Q: The target is a type III secretion system chaperone from Hydrogenophaga: MEKPMNTDDVIQAIATAMGVPELRLDEHGCARLRVDDRLDVNFEASGSSHLLHVYCTLGPVPSADRERTFEQLLMANLFGADTGGATLAIDAEFNEVVLCTDVGNHGWTNELIMSRLQRFIDAAETWQERFAAPQSTAASTDPRPPAAPSFLHV

The starting minibinder is: SNIQVITEEDILEAVARILERFEETGDLQAALDLIFNILRVFKPPVIAPLILEFVQERNLRGDFDEIIARLEEFVRRQRERERERERRRGR

Computed backbone of the complex, before any changes:
Amino acid sequence: MEKPMNTDDVIQAIATAMGVPELRLDEHGCARLRVDDRLDVNFEASGSSHLLHVYCTLGPVPSADRERTFEQLLMANLFGADTGGATLAIDAEFNEVVLCTDVGNHGWTNELIMSRLQRFIDAAETWQERFAAPQSTAASTDPRPPAAPSFLHV
Amino acid sequence: SNIQVITEEDILEAVARILERFEETGDLQAALDLIFNILRVFKPPVIAPLILEFVQERNLRGDFDEIIARLEEFVRRQRERERERERRRGR
Repeated sequence: MEKPMNTDDVIQAIATAMGVPELRLDEHGCARLRVDDRLDVNFEASGSSHLLHVYCTLGPVPSADRERTFEQLLMANLFGADTGGATLAIDAEFNEVVLCTDVGNHGWTNELIMSRLQRFIDAAETWQERFAAPQSTAASTDPRPPAAPSFLHV
Repeated sequence: SNIQVITEEDILEAVARILERFEETGDLQAALDLIFNILRVFKPPVIAPLILEFVQERNLRGDFDEIIARLEEFVRRQRERERERERRRGR
């Protein structure tokens, strides 16, 4: 079996496959992609392993029917089929639903990394529509066209 | 599909524009809303301290004291939650 890819190798594989050659981990071990002007994907190198953490916010937990929402998230997590193999979780700090996964486990190839990432993005976009208040990606006060999030164009 | 890389420099440039607008308008809540929207979206825990340091470096006349106080409180609470989680895992 081949040696595990380090997180720089994983990011490079992603950069190549997605056609964004400038993607790299910064000095803090982080990187970020904006997909289709609506999904902000965070990449974070694990300090203690070969894993690259991949995660994004999907939107706020609704104030009504919180118990039903949590039940639906738990049901969707069962066997990973409704999440593209990722995990639905809660960010208590912002009261938001987050999709998260790890990449770079033993035996990963470029093809497996891209398959995992594509499934992650597809699931995130699907779930984001469920939680889609226009403000969930931060742009409610933006005077600009919706092609880019407002906080990057203030 | 349209894919953009968002860098640390892009984030800090957005913060710079927020501070410039705050200096022009005096609207503290608008500035805070925009800064905290950045933190809501770009979640790695290094981002809030990075923004805090950036704002501190530019606070030459004290104009950003209230923004700094809110960011300091956020960073403090973030660190406390991280320590709490580690105590639970360590038993």

A: All structures and binding changes here are computed predictions, not laboratory measurements.

Q: Should the binder mutation Ile11Trp go into the affinity-maturation round?

A: No, it is predicted to undermine binding, so the start remains the working design. Tryptophan keeps isoleucine's contact with target Arg32 and reaches Phe151, but binder Ile6 loses a hydrogen bond to Arg32. The bulky ring may disturb its neighbours.

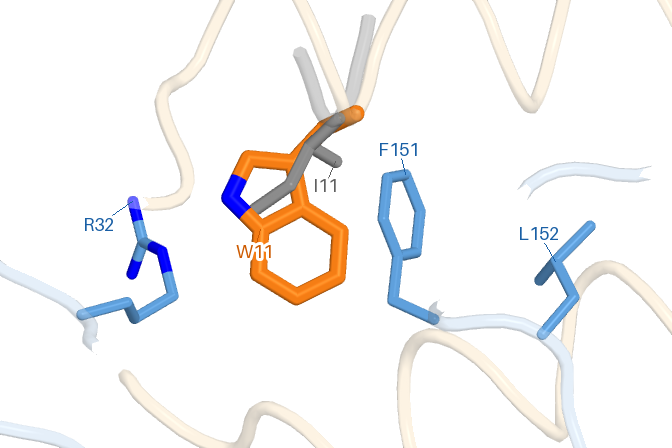
Ile11Trp, with the old side chain gray, the new one orange, and target Arg32, Phe151 and Leu152 blue. Dashes in these pictures mark polar contacts in a single prediction; the description keeps to bonds found in a majority of the models.

Q: Would you keep the Ser1Arg variant or drop it?

A: Keep it; predicted binding improves, and it becomes the working design. Serine only grazes target Asp36, whereas arginine rests against Asp36 and Ile121 and forms salt bridges with Asp122 and Glu125. A long, positive side chain seems well suited to this acidic patch.

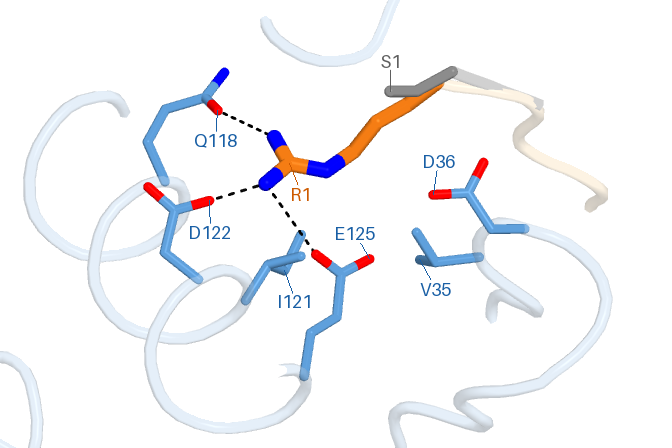
Ser1Arg beside target Asp36, Ile121, Asp122 and Glu125.

Q: Does Lys43Thr reduce the binder's affinity?

A: Yes, predicted affinity falls, so lysine stays. From its loop, lysine forms salt bridges with target Asp91 and Glu96. Threonine touches target Cys30 and hydrogen-bonds to Tyr55, which apparently cannot make up for the lost charge pairing.

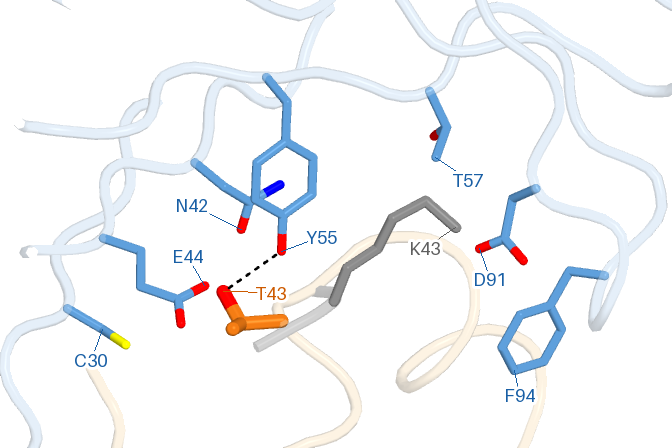
Lys43Thr near target Cys30, Tyr55 and Asp91.

Q: What happens to binding if we go with Glu8Leu and Arg40Tyr?

A: It is predicted to get far weaker, so neither is kept. In the first helix, Leu8 gives up glutamate's hydrogen bond to target His28. In the second, Tyr40 still touches target Glu96 but cannot form arginine's salt bridge. Either polar loss could matter.

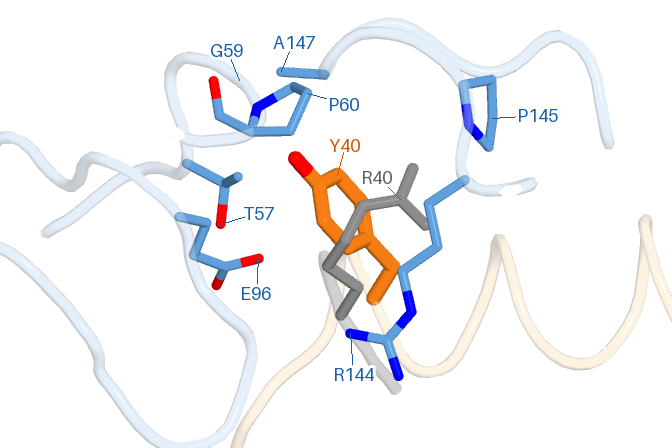
Arg40Tyr with target Thr57, Glu96 and Arg144.

Q: Following Arg17Leu, how does the binder compare with the working design?

A: It is expected to bind comparably, and the mutation is not adopted. This first-helix position trades a glancing contact with target Phe151 for packing against Ala148, suggesting that neither contributes much.

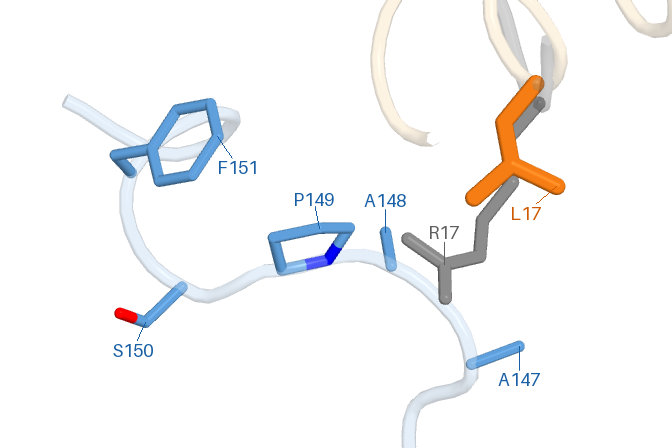
Arg17Leu near target Ala148 and Phe151.

Q: Do Ile3Leu, Gln4Glu and Val41Ile together bring about stronger binding?

A: Yes, modelled binding is stronger, and all three join the working design. On the binder's strand, Leu3 keeps target Met18, Val20 and Leu33 and adds Val35, although binder Val5 loses some packing. Glu4 preserves backbone pairing with target Arg34 despite the like charge of nearby Asp37, and Ile41 makes the same contacts as valine. Better hydrophobic fit is plausible, but this step isolates no mutation.

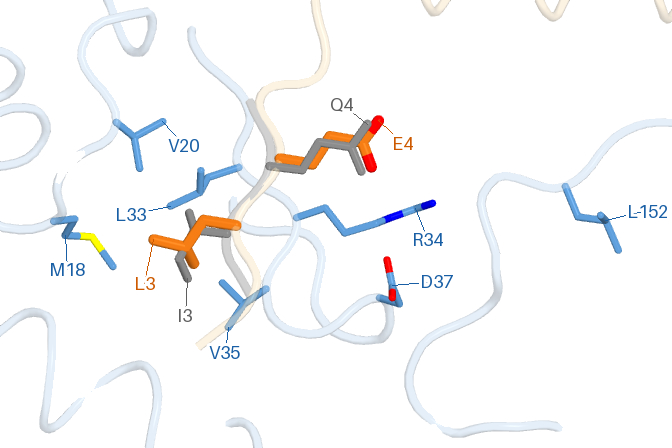
Ile3Leu and Gln4Glu with target Met18, Val20, Leu33, Arg34, Val35 and Asp37.

Q: Should Ile41Val with Pro44His go forward for affinity maturation?

A: No, the pair is predicted to undermine binding severely. Val41 retains isoleucine's contacts with target Asp40 and Asn42. In the loop, His44 gives up proline's packing against target Asn42 and Tyr55, instead touching His28 and hydrogen-bonding to Asp26. The binder also shifts on the target, perhaps into a poorer fit.

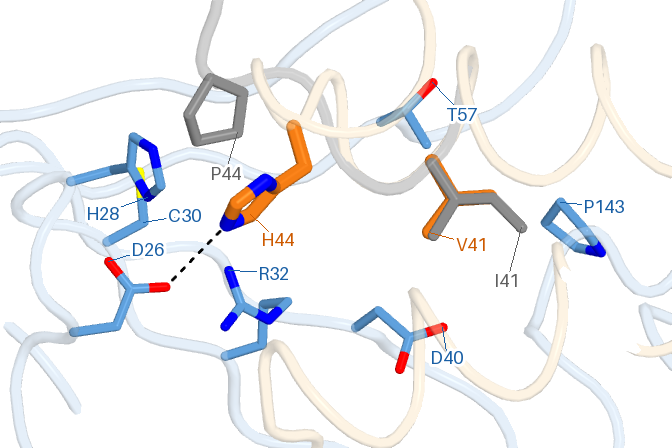
Ile41Val and Pro44His with target Asp26, His28, Cys30 and Asp40.

Q: Would you keep or drop a variant with Arg1Lys, Ile11Leu and Phe42Leu?

A: Drop it; predicted binding suffers greatly. Lys1 pairs with target Asp36 and Glu125 but loses Ile121 and Asp122. Leu11 leaves target Arg32, while Leu42, in the loop, keeps Arg32 but loses the ring's contacts with Asp40 and Phe151. Any of these losses could contribute.

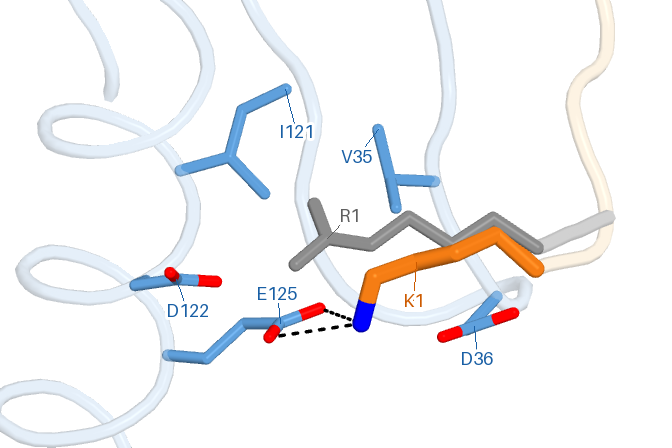
Arg1Lys beside target Asp36, Ile121, Asp122 and Glu125.

Q: Does Pro44His alone reduce affinity?

A: Yes, computed affinity drops sharply, so the working design is unchanged. Histidine again trades target Asn42 and Tyr55 for Asp26 and His28, and the binder moves. In this background, the mutation is damaging even without Ile41Val.

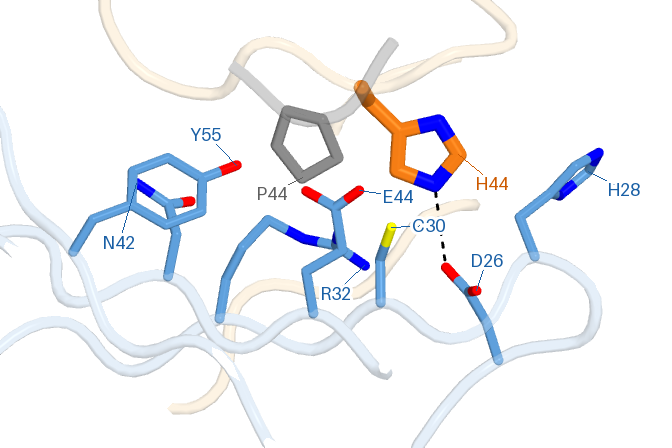
Pro44His among target Asp26, His28, Asn42 and Tyr55.

Q: What happens if we go with Ile41Phe?

A: Predicted binding gets much weaker, so isoleucine stays. At the end of the second helix, phenylalanine loses contact with target Asp40 and lies against Thr57, Ala148 and Pro149. The ring may be too large for the spot that valine and isoleucine both occupy.

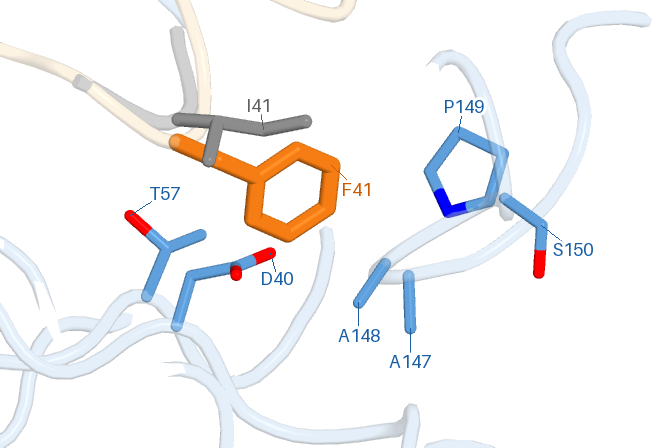
Ile41Phe with target Asp40, Thr57, Ala148 and Pro149.

Q: After Thr7Asp, Phe42Asn and Arg81Leu, how does the binder compare with the working design?

A: It is predicted to bind far worse, and none is retained. Position 7 merely brushes target Arg32 either way. Asn42 loses target Asp40 and Phe151, Leu81 in the fourth helix loses the salt bridge to target Glu93, and the binder shifts. As with Phe42Leu, removing the ring may be costly, but neither case separates it from other mutations.

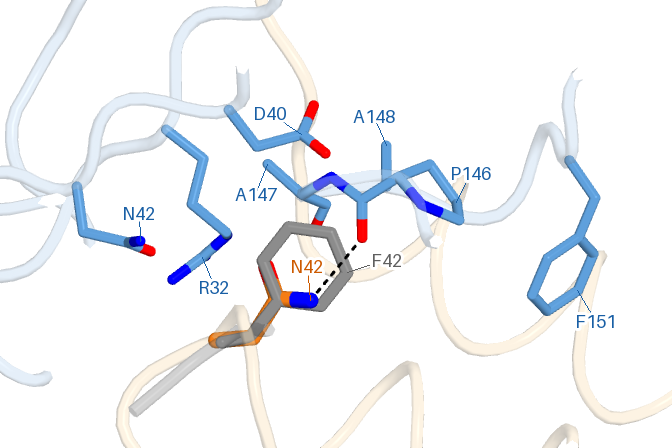
Phe42Asn near target Arg32, Asp40 and Phe151.

Q: Does Phe42Tyr with Pro44His bring about stronger binding?

A: Yes, stronger binding is predicted, and both enter the working design. Tyr42 keeps the ring's contacts with target Arg32, Asp40 and Phe151 and adds a hydrogen bond to Asp40. His44 keeps proline's contact with target Cys30 and exchanges Asn42 and Tyr55 for Glu44. Since Pro44His alone fares so poorly, tyrosine makes the difference when histidine is present, possibly by anchoring the loop through its hydroxyl. Its effect alongside proline is unknown.

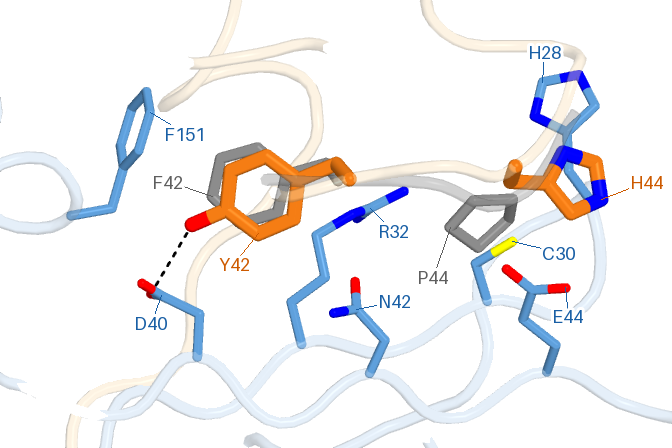
Phe42Tyr and Pro44His with target Cys30, Arg32, Asp40, Glu44 and Phe151.

Q: Should Arg1Ser, Glu4Gln and Ile41Val go into the maturation round?

A: No, these reversions are expected to weaken binding greatly. Ser1 loses the salt bridges to target Asp36, Asp122 and Glu125. Gln4 removes the like charge near target Asp37, and Val41 keeps isoleucine's contacts, but the binder shifts and its Lys43 no longer pairs with target Glu96. Lost charge pairing is a likely cause.

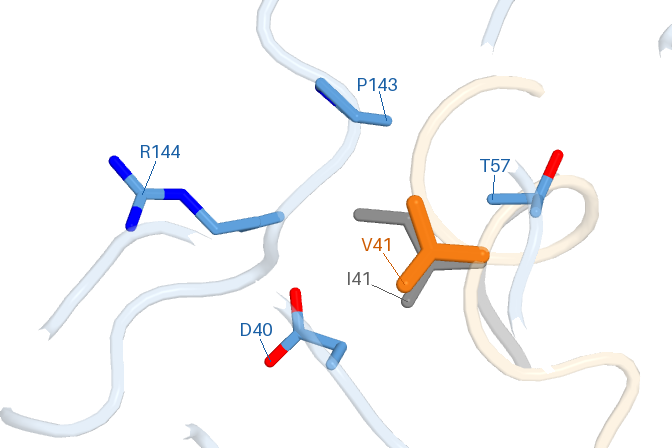
Ile41Val near target Asp40 and Thr57.

Q: Would you keep the variant with Arg1Lys, Phe74Arg and Arg77Lys?

A: Drop it; modelled binding suffers badly. Lys1 again misses target Asp122. In the fourth helix, Arg74 still touches target Phe94 and gains a salt bridge to Glu93, while Lys77 loses arginine's bridge to that residue. Binder Lys43 also loses its pairing with target Glu96, so the cost may be spread over several sites.

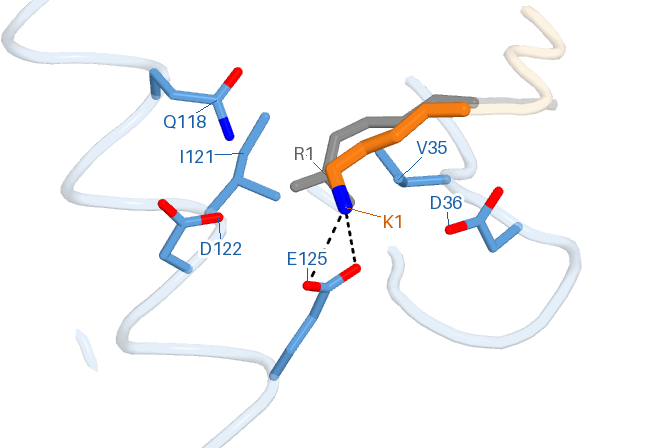
Arg1Lys with target Val35, Asp36, Asp122 and Glu125.

Q: Does Asn37Gln reduce affinity?

A: Yes, predicted affinity falls a long way, so asparagine stays. This second-helix residue has no stable target contact, whereas glutamine reaches target Pro149. Meanwhile, binder Lys43 loses its hydrogen bond to target Tyr55, packing against Asp91 and salt bridge with Glu96. That may contribute, though the contacts do not fully explain so large a drop.

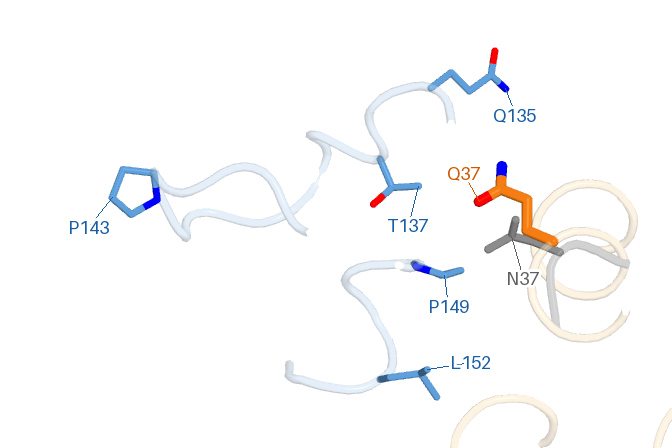
Asn37Gln near target Pro143, Pro149 and Leu152.

Q: What happens to binding with Arg1Met, Leu34Met and Lys43Phe?

A: It is predicted to weaken, so none is carried forward. Met1 touches target Val35 and Phe43 lies against target Tyr55 and Val98, but both positions lose their salt bridges. Position 34 makes no lasting contact before or after. Hydrophobic packing seems an inadequate substitute for charge here.

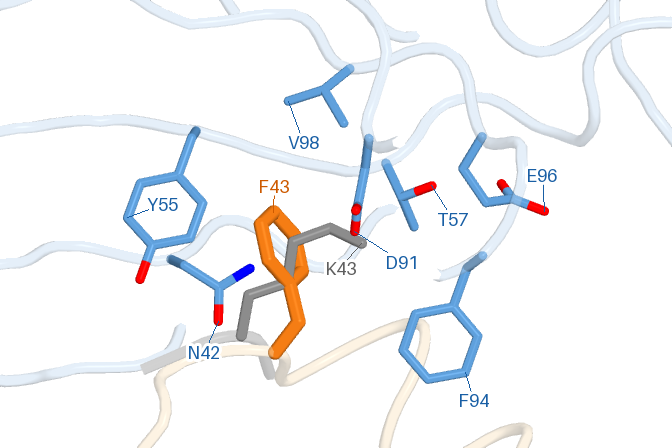
Lys43Phe among target Tyr55, Asp91, Glu96 and Val98.

Q: Which design comes out best overall?

A: The one carrying Ser1Arg, Ile3Leu, Gln4Glu, Val41Ile, Phe42Tyr and Pro44His. Its interface is modelled with confidence, and it is predicted to bind far better than the start.

Its sequence is: RNLEVITEEDILEAVARILERFEETGDLQAALDLIFNILRIYKHPVIAPLILEFVQERNLRGDFDEIIARLEEFVRRQRERERERERRRGR

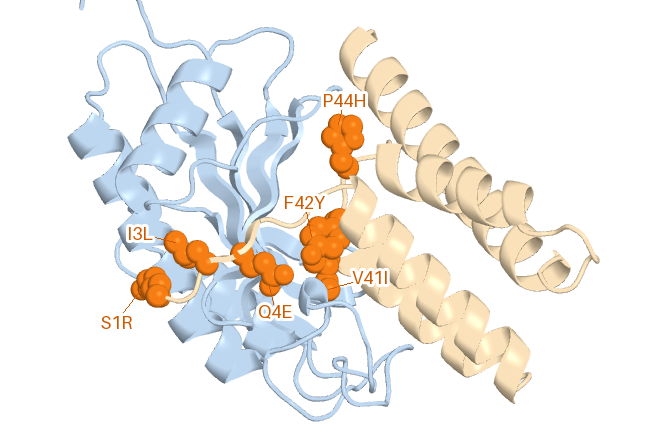
The final complex, with the target pale blue, the binder pale orange and side chains that differ from the start as orange spheres.

Q: What does this target want from a binder?

A: The predictions favor positive side chains facing its acidic patches: binder Arg1 at target Asp36, Asp122 and Glu125, and binder Lys43 at target Asp91 and Glu96. Binder Arg40, Arg77 and Arg81 add salt bridges to target Glu96 or Glu93, though their value is inferred only from combined mutations.

They also favor a binder strand whose backbone pairs with target Arg32 to Asp36, with an aliphatic residue such as leucine at binder position 3. Further along, the binder does best with a compact, branched Ile41 and an aromatic residue at 42, with His44 favored only alongside Tyr42.

The predictions argue against removing those positive charges, assuming lysine can replace arginine, putting large rings at binder positions 11 or 41, or lengthening binder Asn37 to glutamine. A new contact often seems a poor trade when it costs an existing salt bridge or hydrogen bond.